The target was a SLAP domain-containing protein from Pseudalkalibacillus, and the sequence used may be only one domain of it. Its binding site spanned a helical stretch near the N-terminus, several strands and the adjoining loops.

Target sequence: MADRLIFEPSWEKAIAKQDRKAIEQLHKASPLQKGKLTWTPIRAAMNHQGSLLAMVLIQNGKEETFRAEGIFLDYYENKRGKVASFRFYVPQVVVPPNSSMPWTFVFPKISLHQRPSLVQWEIQLSKYSYD

Starting binder, a nanobody (VHH) of 121 residues: QVQLVETGGGLVQPGGSLRLSCAASGFSSFGFEMGWARQVPGKGLEWVSYIKSDGDAKYQDSVKGRFTISRDNAKSTVYLQMNSLKPEDTAVYYCATGYPGGPGLEFWASWGQGTQVTVSS

Folding the sequences together gives this model.
């Protein structure tokens, strides 16, 4: 199965050529896992309001389309466990089977259980998420 | 994780010039936008200028023609050349990275500690 890299239209318009190439390289290095939805980390940081920005490559190895409509995402850090959890409604995020899409999720300050270290982190779809 | 450090602030007379530097460490191959924002006394944080990894730059109307943003990707450094400085340019200047996904400063991250610029006679 071919793994297709998709950019949401507003990303397509806004992303600089060098940044696109960097995401393409990450995609080549990150094979799909058949039957799984995975979240390859790209970059995490804090904004001036204390919210956590987590950029991931969403990789859909499942046979059904993934839609980020009412999903719970958990942000974990090694040795610290779950640092943030938030429900996202992002209808722009539609990832067909055998496809990958980059996206930046903003965890509001209020959703943070503690200050993130931004080191050795991951995103997981929460078991409470609506499928 | 990207860390940013601003330098080059100081006291300058009206009409003077300063050059701010923002040195990045931990900079990933994903060369996000880099930008400057300022905290003017008694006001909120406002964007000043940003530059994409390909060199495309934008400026707030109040600084257009007086400020120039540039970037040296080999040194992972962004500069803000500030000419024809006015007392209203007095602020703490912050450097940050921009993330795709939305407009506005909420998508700017990895903020530096800031450098004070004071324009006074």
């Amino acid at each position: 199965m071919a793994d297709r890299l998709i950019f949401e239209p507003s990303w397509e318009k806004a992303i600089a050529k060098q940044d696109r190439k960097a995401i393409e390289q990450l995609h080549k290095a990150s094979p799909l896992q058949k039957g799984k939805l995975t979240w390859t980390p790209i970059r995490a940081a804090m904004n001036h309001q204390g919210s956590l920005l987590a950029m991931v490559l969403i990789q859909n190895g499942k046979e059904e389309t993934f839609r980020a409509e009412g999903i719970f995402l958990d942000y974990y850090e090694n040795k610290r466990g779950k640092v943030a959890s938030f429900r996202f409604y992002v209808p722009q995020v539609v990832v067909p089977p055998n496809s990958s899409m980059p996206w930046t999720f903003v965890f509001p300050k209020i959703s943070l259980h503690q200050r993130p270290s931004l080191v050795q982190w991951e995103i997981q779809l929460s078991k409470y998420s609506y499928d | 994780q990207v860390q940013l450090v601003e330098t080059g602030g100081g006291l300058v007379q009206p009409g003077g010039s300063l050059r701010l530097s923002c040195a990045a460490s931990g900079f990933s191959s994903f060369g996000f936008e880099m930008g400057w924002a300022r905290q003017v006394p008694g006001k909120g944080l406002e964007w000043v200028s940003y530059i994409k990894s390909d060199g495309d730059a934008k400026y707030q109307d109040s600084v257009k023609g007086r400020f120039t943003i540039s970037r040296d990707n080999a040194k992972s450094t962004v500069y803000l050349q500030m000419n024809s400085l006015k007392p209203e340019d007095t602020a703490v200047y912050y450097c940050a990275t921009g993330y795709p996904g939305g407009p506005g400063l909420e998508f700017w991250a990895s903020w530096g500690q800031g450098t004070q610029v004071t324009v006074s006679s």

Numbering runs sequentially along each chain and follows no antibody scheme. Every structure and outcome here was computed, and nothing was measured. Each design was built from the best one so far, called the parent, and compared with it.

## Design 1: Ser53Ala

Following Ser53Ala, the complex with the target was predicted to be far less stable. In the parent, this CDR2 serine lay against target Gln18 and hydrogen-bonded to target Asp19. The variant could not be placed reliably on the target. Alanine lacks the hydroxyl, so the loss of a polar anchor was a plausible cause.

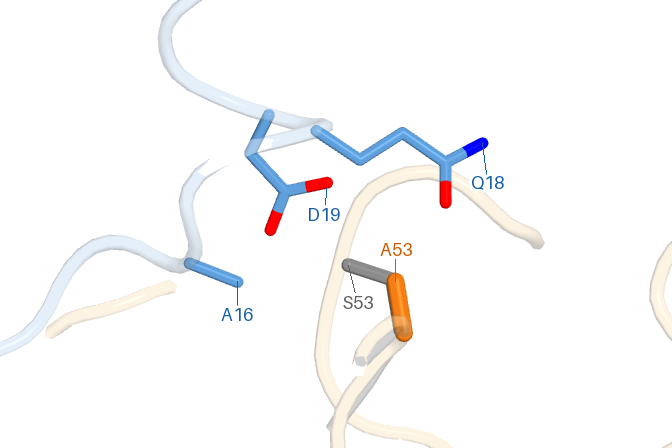
Ser53Ala laid onto the parent's pose near target Ala16, Gln18 and Asp19, with the old side chain gray, the new one orange and target residues blue. The close-ups each come from a single predicted structure, whose polar contacts are dashed; the description keeps to bonds found in a majority of the models.

## Design 2: Ser29Gly + Phe107Tyr

Per the model, Ser29Gly + Phe107Tyr probably impaired recognition of the target. In CDR1, Ser29 had made no steady contact, and the glycine only grazed target Gln18. In CDR3, Phe107 had rested on target Thr104 and Val106, whereas the tyrosine kept only Val106. Binder Phe32 gained contact with target Asp19, while binder Ser53 stopped leaning on Gln18. The added hydroxyl may have suited the largely nonpolar strand patch poorly, but neither replacement was tested alone.

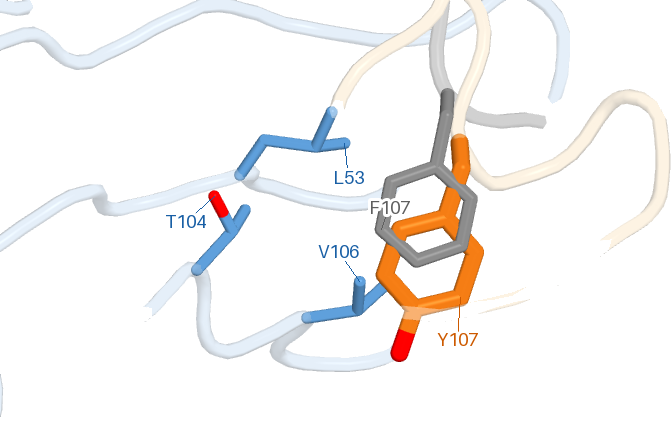
Phe107Tyr with target Leu53, Thr104 and Val106.

## Design 3: Phe32Leu

The Phe32Leu variant was predicted to bind the target far less avidly than the parent. The CDR1 phenylalanine had lain against target Arg43 and Met55, and with leucine no dependable pose emerged. A flat aromatic ring can pair well with both arginine and methionine, and a smaller, branched side chain was probably a poor substitute.

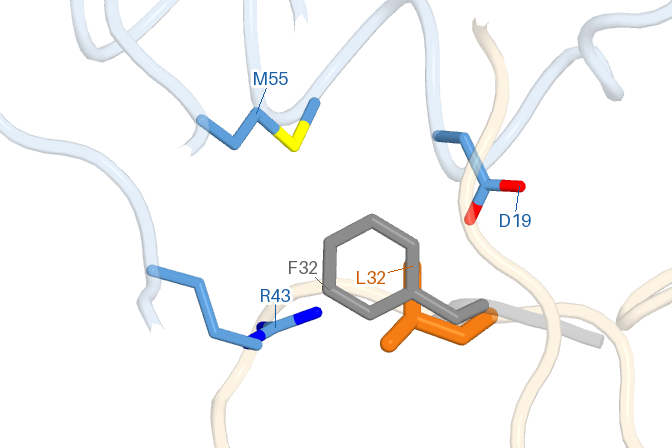
Phe32Leu with target Asp19, Arg43 and Met55.

## Design 4: Phe30Tyr

According to the prediction, Phe30Tyr made the binder much worse at holding the target. Phe30, in CDR1, had nestled against target Ala22, Ile23 and Ile42, and the variant's placement was uncertain. These side chains are all nonpolar, so the new hydroxyl may have found neither room nor a hydrogen-bonding partner.

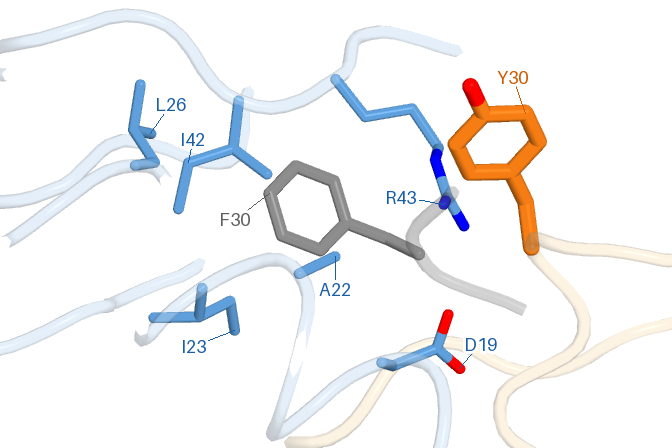
Phe30Tyr with target residues including Ala22, Ile23 and Ile42.

## Design 5: Ser53Lys + Trp108Gln

Following Ser53Lys + Trp108Gln, the modelled complex was much less stable. Binder Ser53 had engaged target Gln18 and Asp19, while Trp108 in CDR3 had only brushed target Met46, Asn47 and His48. No convincing pose was found. Lysine might have paired with Asp19, but it is much longer than serine and brings a positive charge near target Lys17. Removing the tryptophan could also have unsettled CDR3.

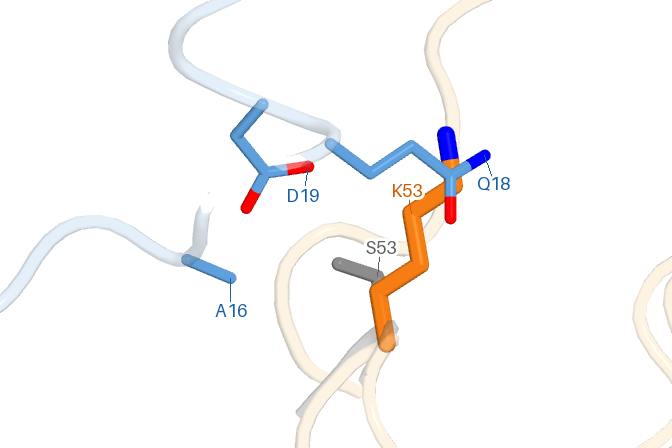
Ser53Lys laid onto the parent's pose near target Ala16, Gln18 and Asp19.

## Design 6: Pro100Val

Per the model, Pro100Val probably impaired recognition of the target severely. The CDR3 proline had sat against target Trp11 and Met55, with its backbone hydrogen-bonded to target Thr104. The variant had no reliable pose. Valine is also nonpolar, so the trouble more likely lay in shape: it branches close to the backbone and favors extended conformations that may not have suited this loop.

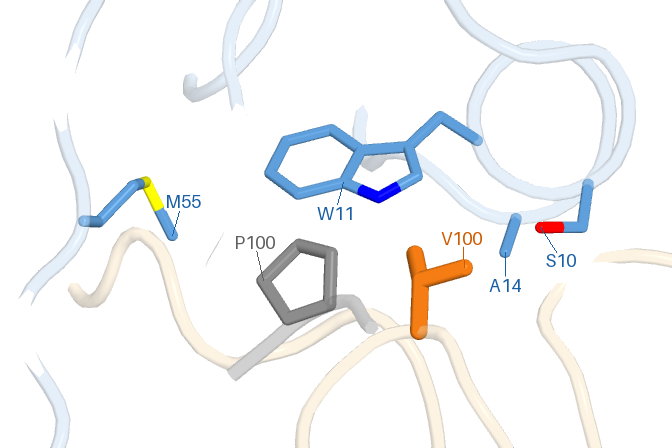
Pro100Val with target Ser10, Trp11, Ala14 and Met55.

## Design 7: Glu33Ala + Gly102Gln

The Glu33Ala + Gly102Gln variant was expected to bind the target more avidly than the parent, and it became the new parent. Neither original residue had made steady contact. Ala33, in CDR1, only skimmed target Asp19. Gln102, in CDR3, lay against target Trp11, Trp103 and Thr104, hydrogen-bonding to both the backbone and the side chain of the threonine.

Elsewhere, binder Leu105 reached target His48, binder Phe107 reached target Leu53, and binder Ser110 bonded to target Arg43. Hydrogen bonds from binder Tyr99 to Arg43 and from binder Pro100 to Thr104 were lost. Glutamine can cover aromatic surface while its amide bonds to a strand, and removing Glu33 may have eased repulsion from Asp19. The two contributions could not be separated.

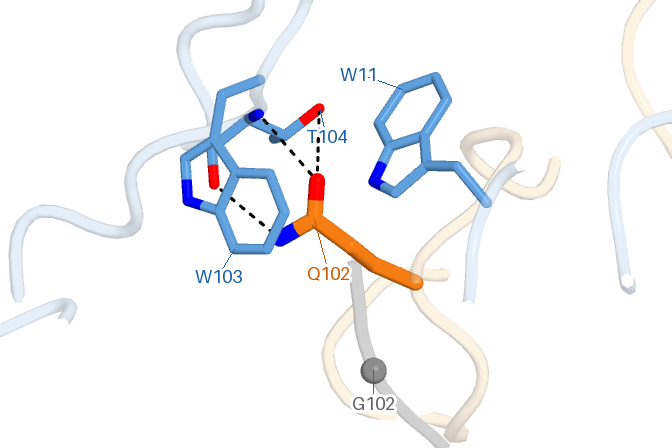
Gly102Gln with target Trp11, Trp103 and Thr104.

## Design 8: Phe32Tyr + Pro100Gly

According to the prediction, Phe32Tyr + Pro100Gly made the binder no better or worse at holding the target, so the parent was kept. Binder Phe32 had contacted target Asp19, Arg43 and Met55, while the tyrosine retained only Arg43. Binder Pro100 had covered target Trp11, Ile15, Asp19 and Met55, while the glycine just grazed Trp11 and Met55.

The backbone of binder Gly101 gained a hydrogen bond to target Ser10. Binder Ser53, Thr97 and Tyr99 lost contacts with target Gln18, Arg43 and Thr104, respectively. The retained aromatic ring and a more flexible CDR3 may have made these losses tolerable.

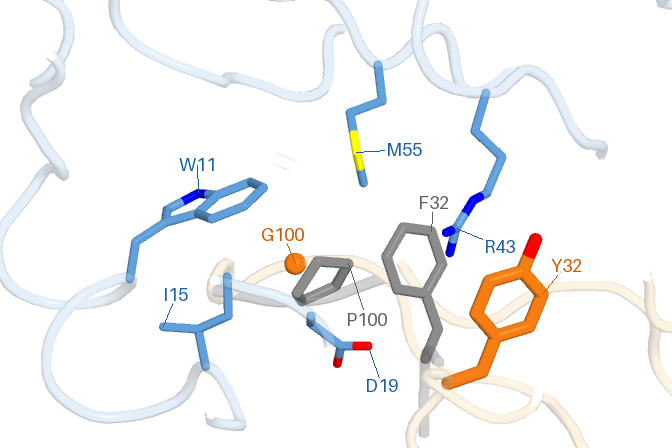
Phe32Tyr + Pro100Gly with target Trp11, Ile15, Asp19, Arg43 and Met55.

## Design 9: Phe32Val

Following Phe32Val, the complex was computed to be less stable. Where the phenylalanine had pressed against target Asp19, Arg43 and Met55, valine made only glancing contact with Asp19 and Arg43. Binder Leu105 also left target His48, and binder Ser110 lost its bond to Arg43. Together with the leucine and tyrosine variants, this suggested a preference for an aromatic ring at binder position 32.

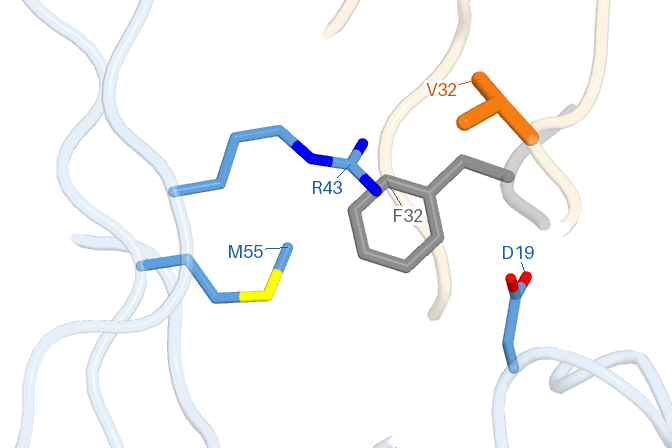
Phe32Val with target Asp19, Arg43 and Met55.

## Design 10: Ser53Asp + Pro100Gly

Per the model, Ser53Asp + Pro100Gly probably enhanced recognition of the target, and both replacements were carried forward. Binder Ser53 had touched target Gln18 and bonded to Asp19. The aspartate instead lay against target Ala16 and Lys17 and hydrogen-bonded to the backbone of Lys17 and Gln18. Binder Gly100 kept only light contact with the proline's former partners and with target Ala14.

In CDR1, Phe30 gained target Asp19 and Arg43, and the Gly31 backbone bonded to Asp19. Binder Phe32 and Thr97 lost contacts with Arg43, and binder Lys52 lost its bond to the backbone of target Ala14. A carboxylate suits the exposed backbone NH groups at the start of a helix, which may explain the gain, although the glycine could have contributed.

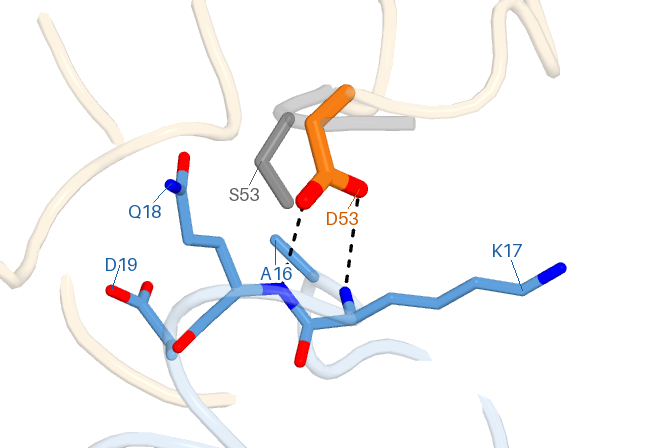
Ser53Asp with target Ala16, Lys17, Gln18 and Asp19.

## Design 11: Asp53Leu

The Asp53Leu variant was predicted to bind the target less avidly than the parent. Leucine lost the aspartate's hydrogen bonds to the backbone of target Lys17 and Gln18 and merely brushed target Ala16. Neighboring binder Asp54 also lost its contact and salt bridge with Lys17. New contacts from binder Phe32 to target Asp19 and from the binder Tyr99 backbone to target Thr104 did not compensate. Leucine is close to aspartate in size, so the result pointed to a need for hydrogen bonding here.

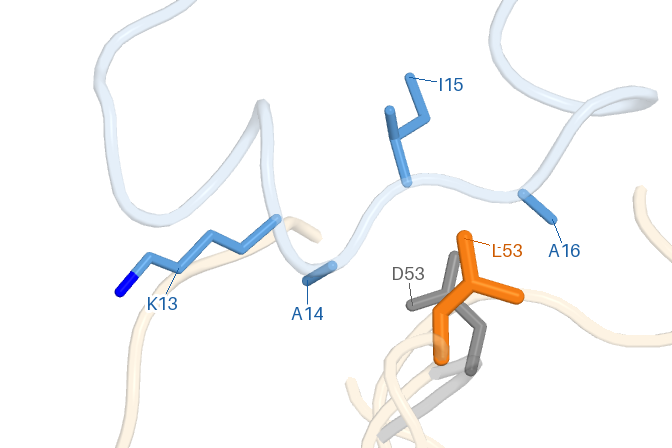
Asp53Leu, with the parent laid onto the new pose, near target Lys13, Ala14, Ile15 and Ala16.

## Design 12: Glu106Trp

According to the prediction, Glu106Trp made the binder far worse at holding the target. This CDR3 glutamate had hydrogen-bonded to target Asn47 through its own backbone, and the variant could not be positioned with confidence. Tryptophan could in principle make the same bond, so the contacts did not explain the result. Its bulk or the lost charge may have altered the loop.

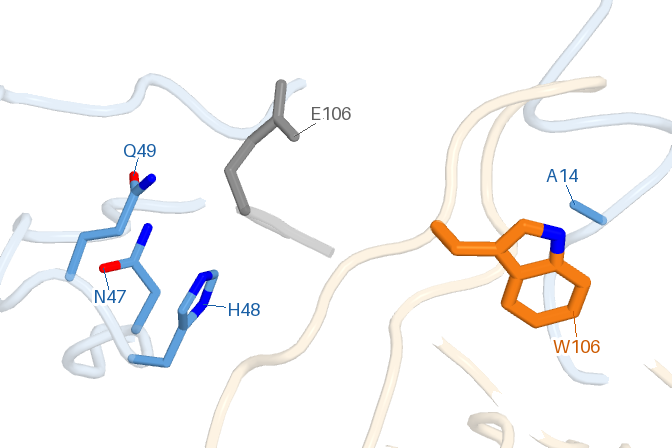
Glu106Trp laid onto the parent's pose near target Ala14, Asn47, His48 and Gln49.

## Design 13: Gly31Glu + Gly101Met

Following Gly31Glu + Gly101Met, the predicted complex was far less stable. The backbones of binder Gly31 and Gly101 had hydrogen-bonded to target Asp19 and Ser10, respectively, and both bonds disappeared. The glutamate instead lay against target Gln18 and the methionine against target Trp11 and Trp103, while binder Phe30 lost Asp19. Added side chains may have prevented close backbone approach, and the glutamate put a negative charge near Asp19. Either replacement could have been responsible.

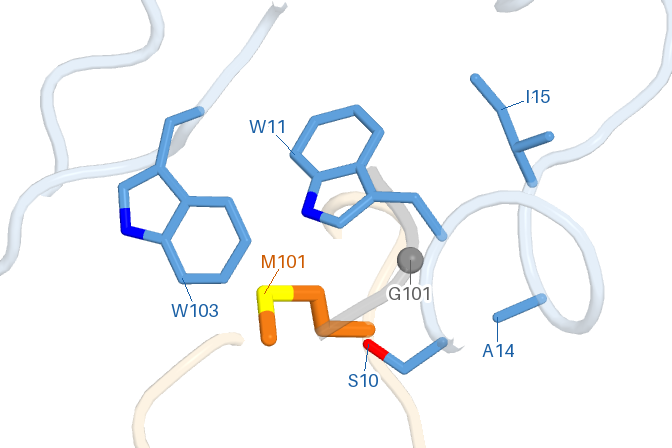
Gly101Met with target Ser10, Trp11, Ala14, Ile15 and Trp103.

## Design 14: Tyr99Gly

Per the model, Tyr99Gly probably enhanced recognition of the target, and the variant became the parent. The CDR3 tyrosine had covered target Arg43, Ala44, Ala45, Leu53 and Met55, whereas glycine only skimmed Trp11, Arg43, Met55 and Thr104.

Binder Phe30 gained target Met55 while leaving Ala22, the binder Phe32 backbone bonded to target Asp19, and binder Asp53 settled against target Gln18. Binder Lys52 lost a bond to the backbone of target Lys13. The tyrosine's own contacts would not have suggested this outcome. Removing the ring may have let CDR1 and CDR2 seat more closely.

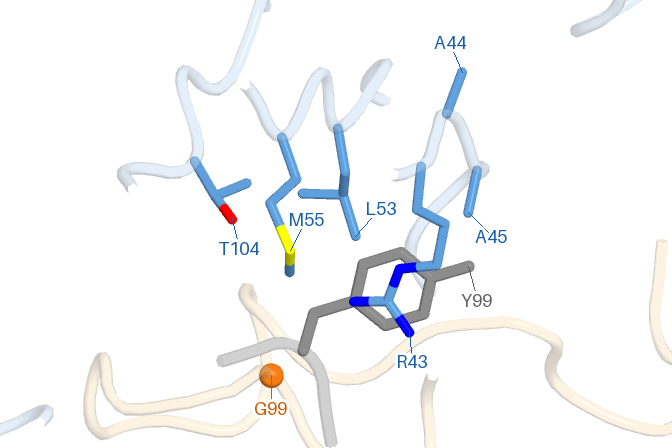
Tyr99Gly with target Arg43, Ala44, Ala45, Leu53, Met55 and Thr104.

## Design 15: Gly98Leu

The Gly98Leu variant was expected to bind the target about as well as the parent, and it was not carried forward. The backbone of this CDR3 glycine had hydrogen-bonded to target Arg43, while leucine made no lasting contact. Binder Phe32 gained Arg43, but binder Phe30 lost target Asp19, Ile23 and Ile42. The contacts did not explain why these losses cost so little.

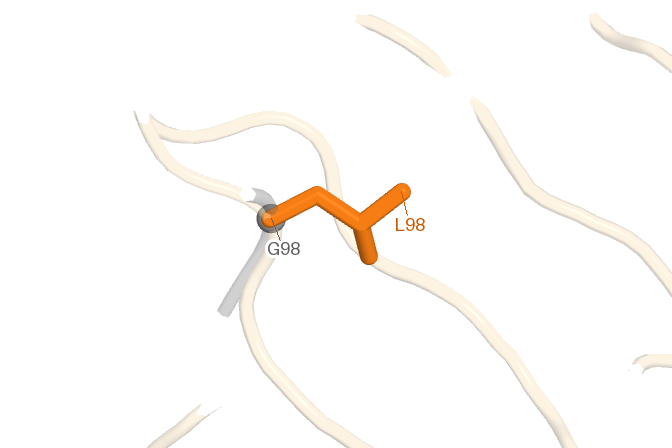
Gly98Leu, with no target residue close enough to be drawn.

## Design 16: Lys52Tyr + Asp53Ser

According to the prediction, Lys52Tyr + Asp53Ser made the binder much worse at holding the target. In CDR2, Lys52 had hydrogen-bonded to the backbone of target Ala14, while tyrosine simply rested against that residue. Asp53 had touched target Gln18 and bonded to its backbone, while serine only contacted target Ala16. Binder Phe30 also lost target Asp19 and Met55, and binder Gly31 lost its bond to Asp19. Removing the CDR2 hydrogen bonds seemed to loosen CDR1 too, though neither replacement was isolated.

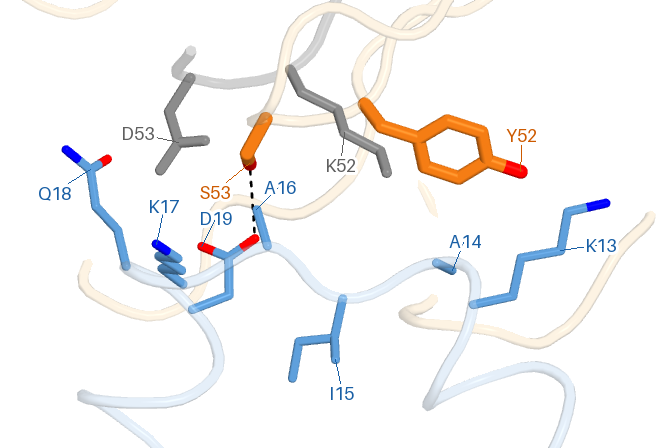
Lys52Tyr + Asp53Ser with target residues Lys13 through Asp19.

## Final design

The best design overall was design 14, carrying Glu33Ala + Ser53Asp + Tyr99Gly + Pro100Gly + Gly102Gln. It was predicted to bind far better than the starting nanobody, and its interface was modelled with confidence.

Final sequence: QVQLVETGGGLVQPGGSLRLSCAASGFSSFGFAMGWARQVPGKGLEWVSYIKDDGDAKYQDSVKGRFTISRDNAKSTVYLQMNSLKPEDTAVYYCATGGGGQPGLEFWASWGQGTQVTVSS

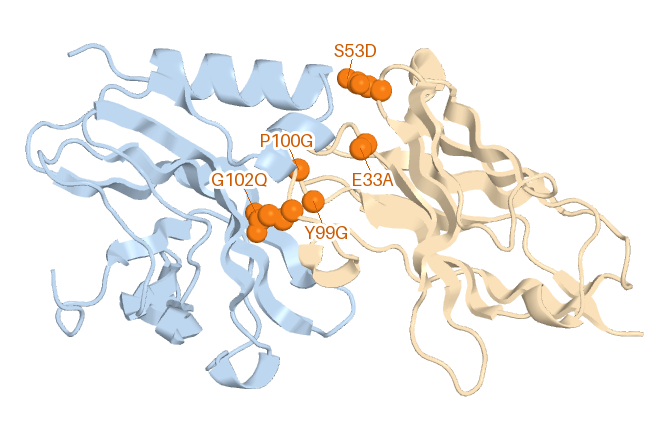
The whole final complex, with the target pale blue, the binder pale orange and the side chains that differ from the start as orange spheres.

## What the target wants from a binder

In CDR1, the predictions favored phenylalanine at position 30, set among target Trp11, Ile23, Ile42, Arg43 and Met55, and an aromatic ring at 32. The backbones of binder Gly31 and Phe32 bonded to target Asp19. In CDR2, they favored polar side chains: Lys52 and Asp53 bonded to the backbone of target Ala14 and Gln18, and Asp54, which was never varied, formed a salt bridge with target Lys17.

In CDR3, they favored glycines from 99 to 101, followed by a glutamine reaching target Trp11, Trp103 and Thr104, although only the glycine at 99 was tested alone. Binder Thr97 and Gly98 bonded to target Arg43, the binder Glu106 backbone bonded to target Asn47, and binder Phe107 covered target Thr104 and Val106. Framework Leu45 and Trp111 completed the interface at target His48.

At binder positions, the predictions disfavored tyrosine at 30, leucine or valine at 32, nonpolar residues at 53, valine at 100 and tryptophan at 106. Paired replacements also argued for caution over large side chains at 31 and 101, and over tyrosine at 52 or 107.